The target is a response regulatory domain-containing protein from Actinomycetes.

Target sequence: MSEMTARILVFSADIDKRHAVVNGVGIRAAKDLPTIEWSEAATPFGTKELVENNDFDLLILDAETTKEGGMSVAQELKNTVEKVPPIIFLTARQQDSWLATWAGAAATISDPLDPIELQETVADLLRKARQ

Starting binder sequence: MKETLAILKAIQNSVLGPHRTVFGALLDVHNSPEAQSEEGQKTQAALMGIIDDLHIILRALLPEIKRLERAIKAAEENQ

In silico complex, binder last:
Amino acid sequence: MSEMTARILVFSADIDKRHAVVNGVGIRAAKDLPTIEWSEAATPFGTKELVENNDFDLLILDAETTKEGGMSVAQELKNTVEKVPPIIFLTARQQDSWLATWAGAAATISDPLDPIELQETVADLLRKARQ
Amino acid sequence: MKETLAILKAIQNSVLGPHRTVFGALLDVHNSPEAQSEEGQKTQAALMGIIDDLHIILRALLPEIKRLERAIKAAEENQ
Repeated sequence: MSEMTARILVFSADIDKRHAVVNGVGIRAAKDLPTIEWSEAATPFGTKELVENNDFDLLILDAETTKEGGMSVAQELKNTVEKVPPIIFLTARQQDSWLATWAGAAATISDPLDPIELQETVADLLRKARQ
Repeated sequence: MKETLAILKAIQNSVLGPHRTVFGALLDVHNSPEAQSEEGQKTQAALMGIIDDLHIILRALLPEIKRLERAIKAAEENQ
């Protein structure tokens, strides 16, 4: 039985950032990978609800540090969800990377968001999940 | 059985709040001018350790809560 879609959730309070991720990666991260079914969340509560009620293959979380953001959400999910998919953190600053790694990042991508780096990172993680 | 689940969920909820609070404190130190100082780095390490200890409790609770939820749901579907 073949896998026809990959389900990815993007969380950020910034709608422009969410759309930059979705448009930058597109509906397929590489020719050898499934099409992507995108879900978006604008709030920590919405992100937790979606992850708790759906099976995602990958999470892309904005790691905002000045309020409840992606790192805090990820840590809570590890305590309430049996199987958390791999996480890409979007970090505002390079100095946030070590904390994001400690918080369980499978990868981090710092501002400014490079759509090529995003697409390659998503493709790499989806390939690893299929192995 | 429903009573045990309620107790475990109450304990989980009691620990989730402090976990969130300590993580918020960690982020505050990380964002502060003191983050790179010796004292700031010691504080961050201490908060990370507290978060790890809270994870031990929460990781013990989660599988049992999920097991009981599934068992209760299965029993109700036999009604």

Every structure and every effect on binding described here is predicted by computer rather than measured.

Q: The starting binder is the first working design. Does its L62F variant retain, exceed or fall short of its predicted binding?

A: It falls short. Binder Leu62, in helix 2, rests against target Asn79, Thr80 and Val81. With phenylalanine there, no reliable bound structure emerges, perhaps because the larger, rigid ring fits this spot poorly.

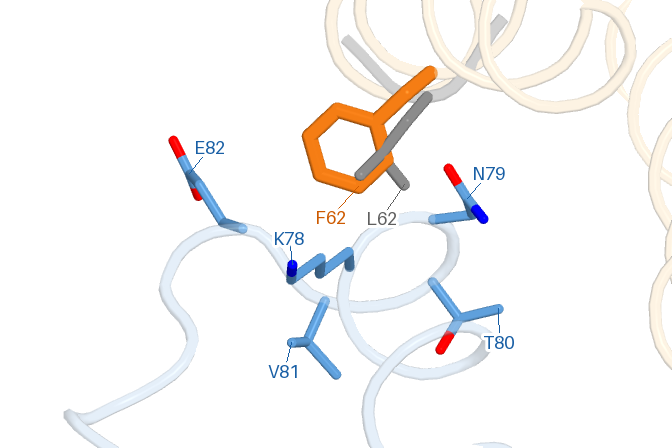
L62F, with the old side chain in gray, the new one in orange and target residues Lys78 through Glu82 in blue. Each close-up shows one of several predicted models, with close polar atoms joined by dashes; the text follows the consensus of the predictions, so the two can differ.

Q: What is the expected binding outcome of H30F relative to the working design?

A: Likely much impaired. Binder His30, in helix 1, hydrogen-bonds to target Asp96 and lies against Trp98 and Leu99. Phenylalanine keeps a ring but cannot make that bond, which may be why this binder's placement becomes uncertain.

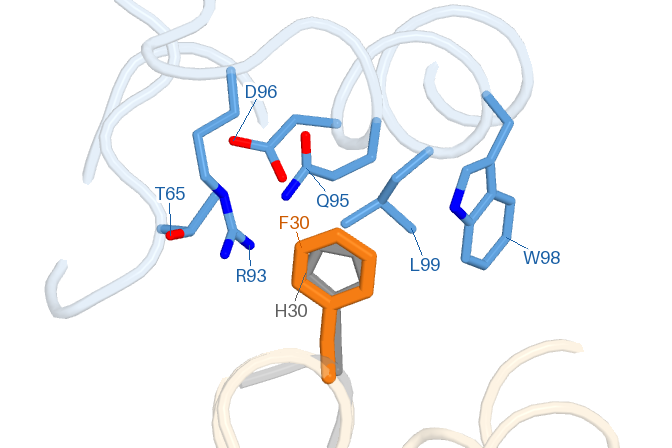
H30F beside target Asp96, Trp98 and Leu99.

Q: Does H30L make this a better or a worse binder?

A: A far worse one, by prediction. Leucine offers the target's Asp96, Trp98 and Leu99 neither a polar group nor a ring, and the complex cannot be modelled with confidence.

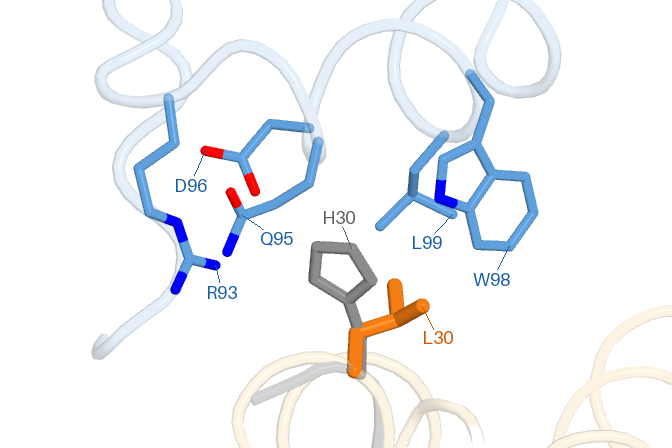
H30L laid onto the earlier design's pose, near target Asp96, Trp98 and Leu99.

Q: Is the H30N variant a weaker or stronger partner for the target?

A: Much weaker, the prediction suggests, with no dependable pose. Asparagine can form hydrogen bonds, so polarity alone seems unable to replace histidine's fit against target Trp98 and Leu99.

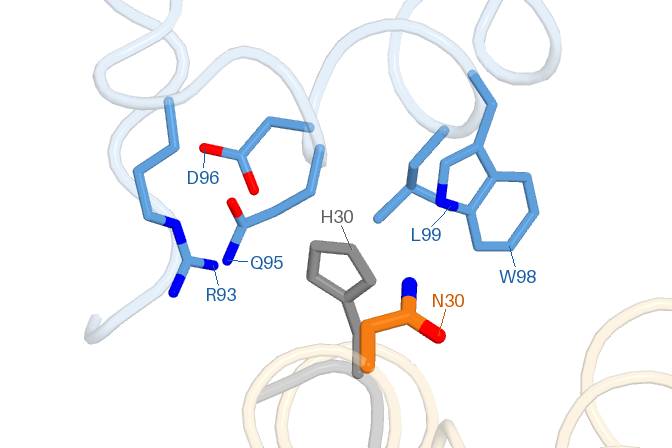
H30N laid onto the earlier design's pose, near target Asp96, Trp98 and Leu99.

Q: How would binding shift if the binder took on L62E?

A: It is predicted to weaken sharply, leaving the pose unresolved. Glutamate puts a charge where leucine meets target Thr80 and Val81, and the target's nearby Glu82 may repel it.

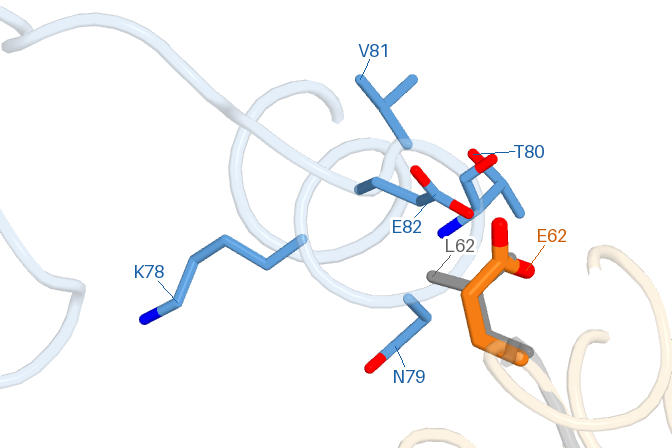
L62E beside target Thr80, Val81 and Glu82.

Q: Would H19T strengthen the binder's grip?

A: No, predicted binding stays roughly where it is, and the swap is not kept. Binder His19, in helix 1, touches target Gln75 and hydrogen-bonds to Asn79. Threonine makes no lasting contact, so those interactions seem dispensable in this design. Binder Arg20 also stops sitting near the like-charged target Lys48, which may offset the loss.

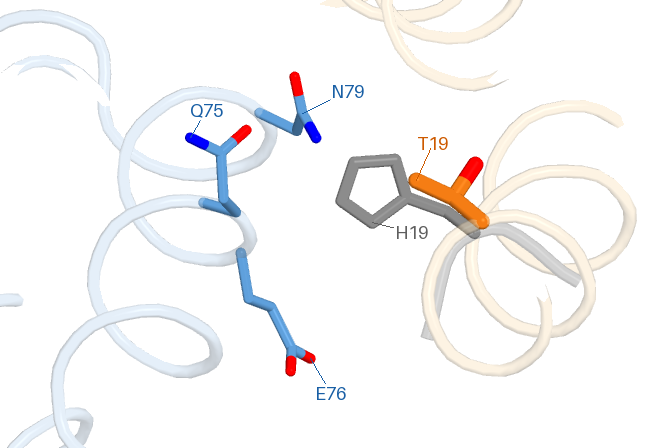
H19T with target Gln75, Glu76 and Asn79.

Q: Does F23H retain, exceed or fall short of the working design's binding?

A: It is predicted to fall far short. Binder Phe23, in helix 1, nestles among target Met71, Ser72, Gln75 and Trp102. Histidine yields no trustworthy pose, suggesting that a smaller, more polar ring suits this site poorly.

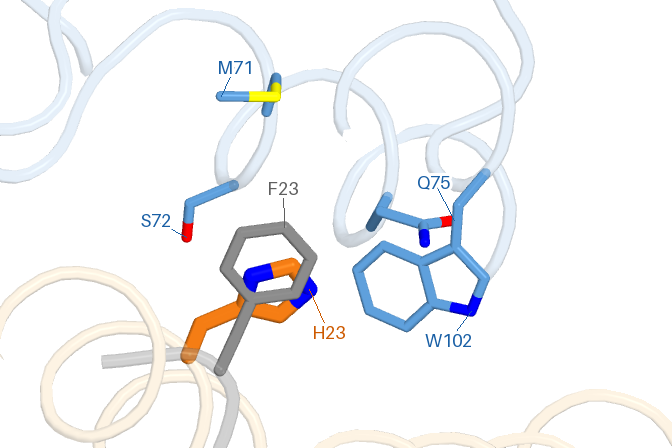
F23H among target Met71, Ser72, Gln75 and Trp102.

Q: What binding outcome is expected from I51Y?

A: Likely comparable, so the working design stands. Binder Ile51, in helix 2, leans on target Trp102. Tyrosine keeps that contact and also touches and hydrogen-bonds to target Gln75. Binder His19 loses its own packing against Gln75, however, so the changes may cancel.

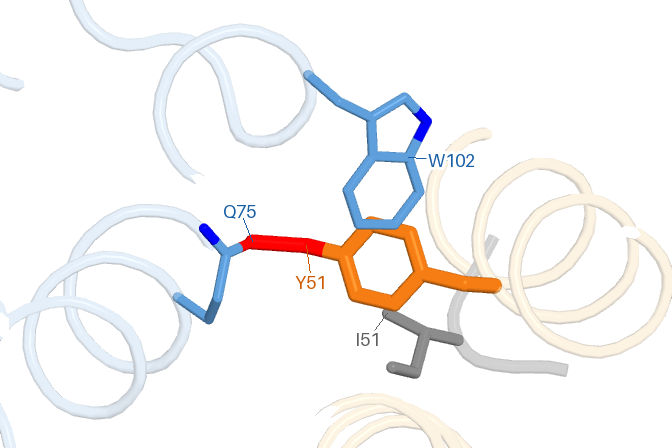
I51Y with target Gln75 and Trp102.

Q: Does F23S turn this into a better or a worse binder?

A: A much worse one, as modelled, with no settled placement. Serine is probably too small and polar to cover target Met71 and Trp102 as phenylalanine does.

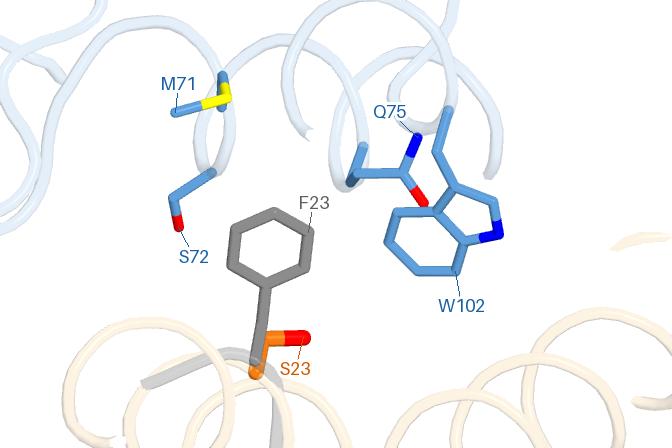
F23S laid onto the earlier design's pose, among target Met71, Ser72, Gln75 and Trp102.

Q: Is the N31G variant a weaker or stronger partner?

A: Far weaker, by prediction. Binder Asn31, in helix 1, hydrogen-bonds to target Arg93 and to both the side chain and backbone of Thr65. The glycine variant cannot be placed reliably, plausibly because it lacks the bonding side chain and also loosens the helix.

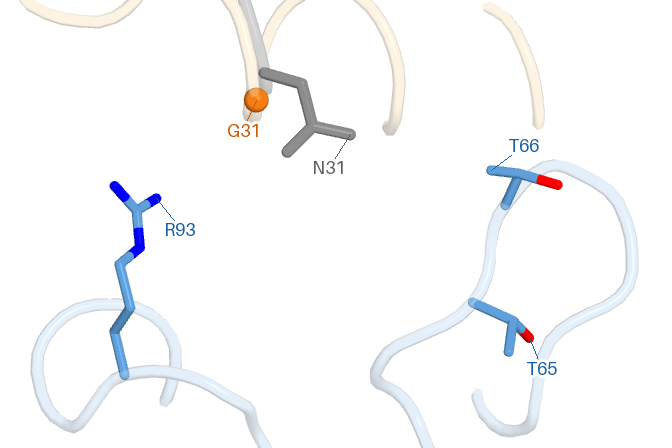
N31G near target Thr65, Thr66 and Arg93.

Q: How would binding shift with H19D?

A: It is expected to weaken. Aspartate gives up histidine's contacts with target Gln75 and Asn79, and binder Arg20 loses its salt bridge to target Glu76, though some new contacts form elsewhere. Since threonine is tolerated here, the negative charge is a likelier cause than the missing ring.

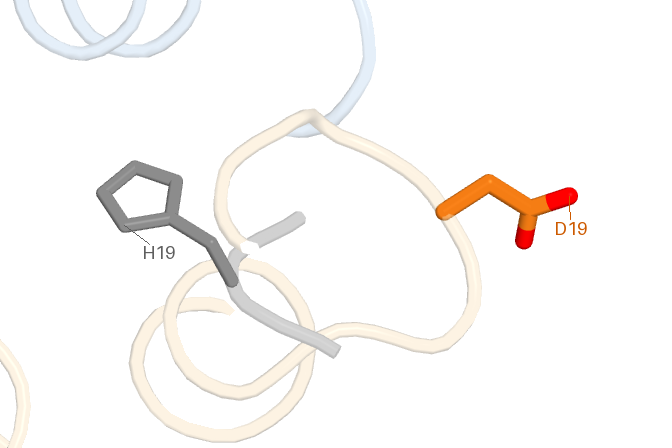
H19D, with the old binder laid onto the new pose and no target residue close enough to draw.

Q: Would Q12R strengthen the grip on the target?

A: No, computed binding hardly moves, and the starting binder remains the working design. Binder Gln12, in helix 1, only grazes target Asn79 and Thr80, and arginine finds no stable partner.

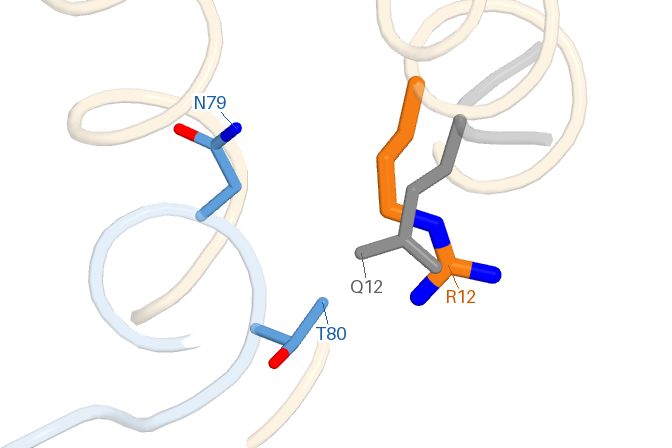
Q12R near target Asn79 and Thr80.

Q: Does I51T retain, exceed or fall short of the working design's binding?

A: It is predicted to exceed it by a wide margin, and becomes the working design. Threonine sits against target Trp102, as isoleucine does. Elsewhere, binder His19 gains a hydrogen bond to target Gln75, binder Asp28 gains a salt bridge to target Lys67, and binder Arg20 is no longer close to target Lys48. The smaller side chain may let the binder settle into a better position.

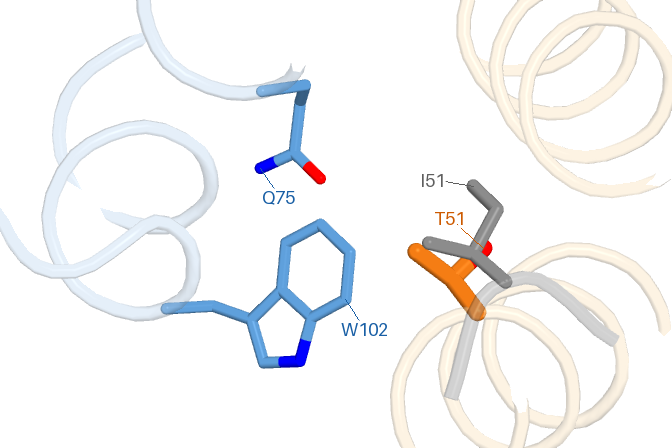
I51T with target Gln75 and Trp102.

Q: What is the expected outcome of H19N on this new working design?

A: Likely impaired binding. Asparagine preserves the hydrogen bond to target Asn79 but loses histidine's bond and packing with Gln75. Binder His55 also loses its bond to Gln75, so disengaging that target residue may explain the cost.

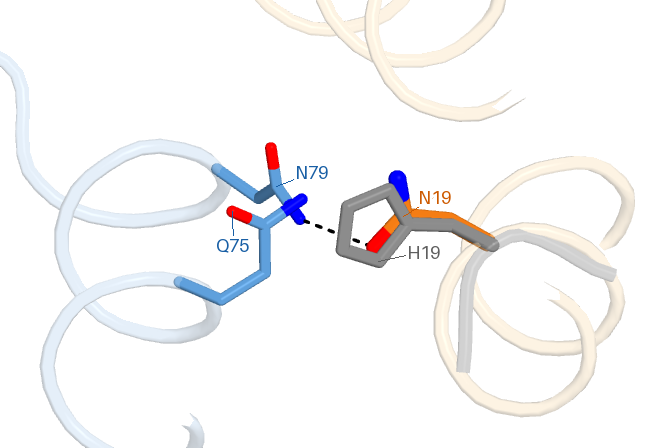
H19N with target Gln75 and Asn79.

Q: Does L62K make a better or a worse binder?

A: A far worse one, as computed. Leucine now lies against target Thr80, Val81 and Glu82, and lysine trades that packing for a hydrogen bond to the Val81 backbone. Binder His19 and His55 lose their bonds to target Gln75, as does binder Arg59 to the target's Lys78 backbone. With phenylalanine and glutamate also faring worse, the site seems to prefer a compact nonpolar side chain.

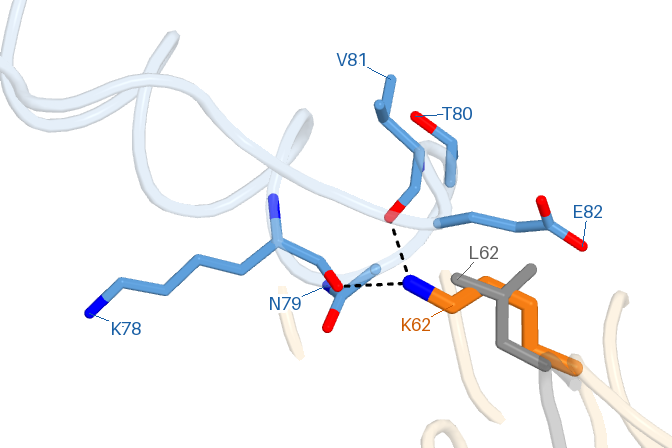
L62K beside target Lys78, Thr80, Val81 and Glu82.

Q: With Thr51 in the binder, is the H30F variant a weaker or stronger partner?

A: Apparently neither, by prediction, so histidine stays. Phenylalanine loses the hydrogen bond to target Asp96 but fits against Thr65, Asp96, Trp98 and Leu99. The same swap is very costly in the earlier round, so I51T seems to make the interface secure enough to spare that bond.

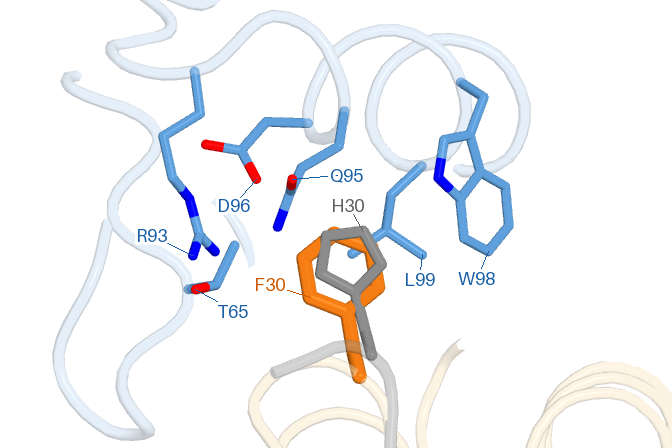
H30F beside target Thr65, Asp96, Trp98 and Leu99.

Q: How would binding shift if the binder took on D52N?

A: It is predicted to strengthen, and the swap joins the working design. Binder Asp52, in helix 2, touches and hydrogen-bonds to target Trp102, whereas asparagine only brushes it. The contacts do not explain the gain, though removing a charge beside a largely nonpolar ring may help.

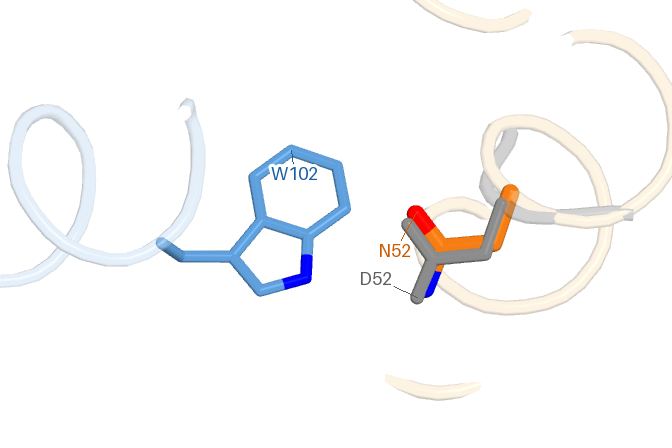
D52N next to target Trp102.

Q: Would Q12H strengthen the binder's hold?

A: No, modelled binding stays about level, and the swap is left out. Histidine replaces glutamine's glancing contact with target Asn79 with a hydrogen bond to its backbone, but a bond at this fringe position seems to add little.

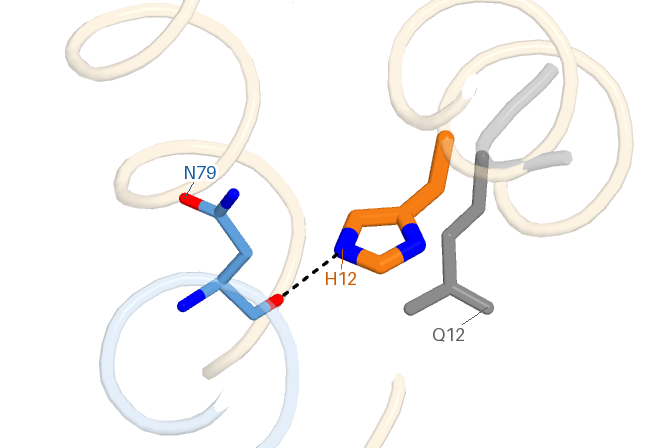
Q12H next to target Asn79.

The best design overall carries I51T+D52N and is predicted to bind far better than the starting binder.

Final sequence: MKETLAILKAIQNSVLGPHRTVFGALLDVHNSPEAQSEEGQKTQAALMGITNDLHIILRALLPEIKRLERAIKAAEENQ

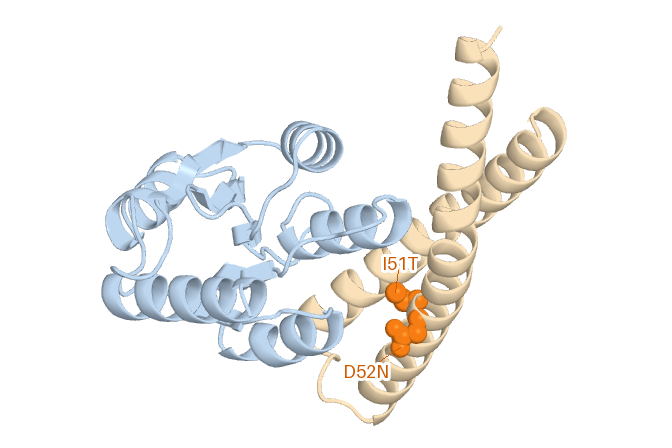
The final complex, with the target in pale blue, the binder in pale orange and the I51T+D52N side chains as orange spheres.

On binder helix 1, the predictions favor a large nonpolar ring at position 23, facing target Met71 and Trp102, and asparagine at 31 to bond with target Thr65 and Arg93. Position 30 favors histidine beside target Asp96 and Trp98, with phenylalanine matching it only once Thr51 is present. Binder His19 is worth keeping for target Gln75 and Asn79, while binder Arg20 and Asp28 supply salt bridges to target Glu76 and Lys67.

On helix 2, they favor small threonine at 51 and neutral asparagine at 52 near target Trp102, and leucine at 62 against target Thr80 through Glu82. They argue against smaller polar residues at 23, leucine or asparagine at 30, glycine at 31, aspartate or asparagine at 19, and a charge or bulky ring at 62. Neither swap at position 12 makes a clear difference.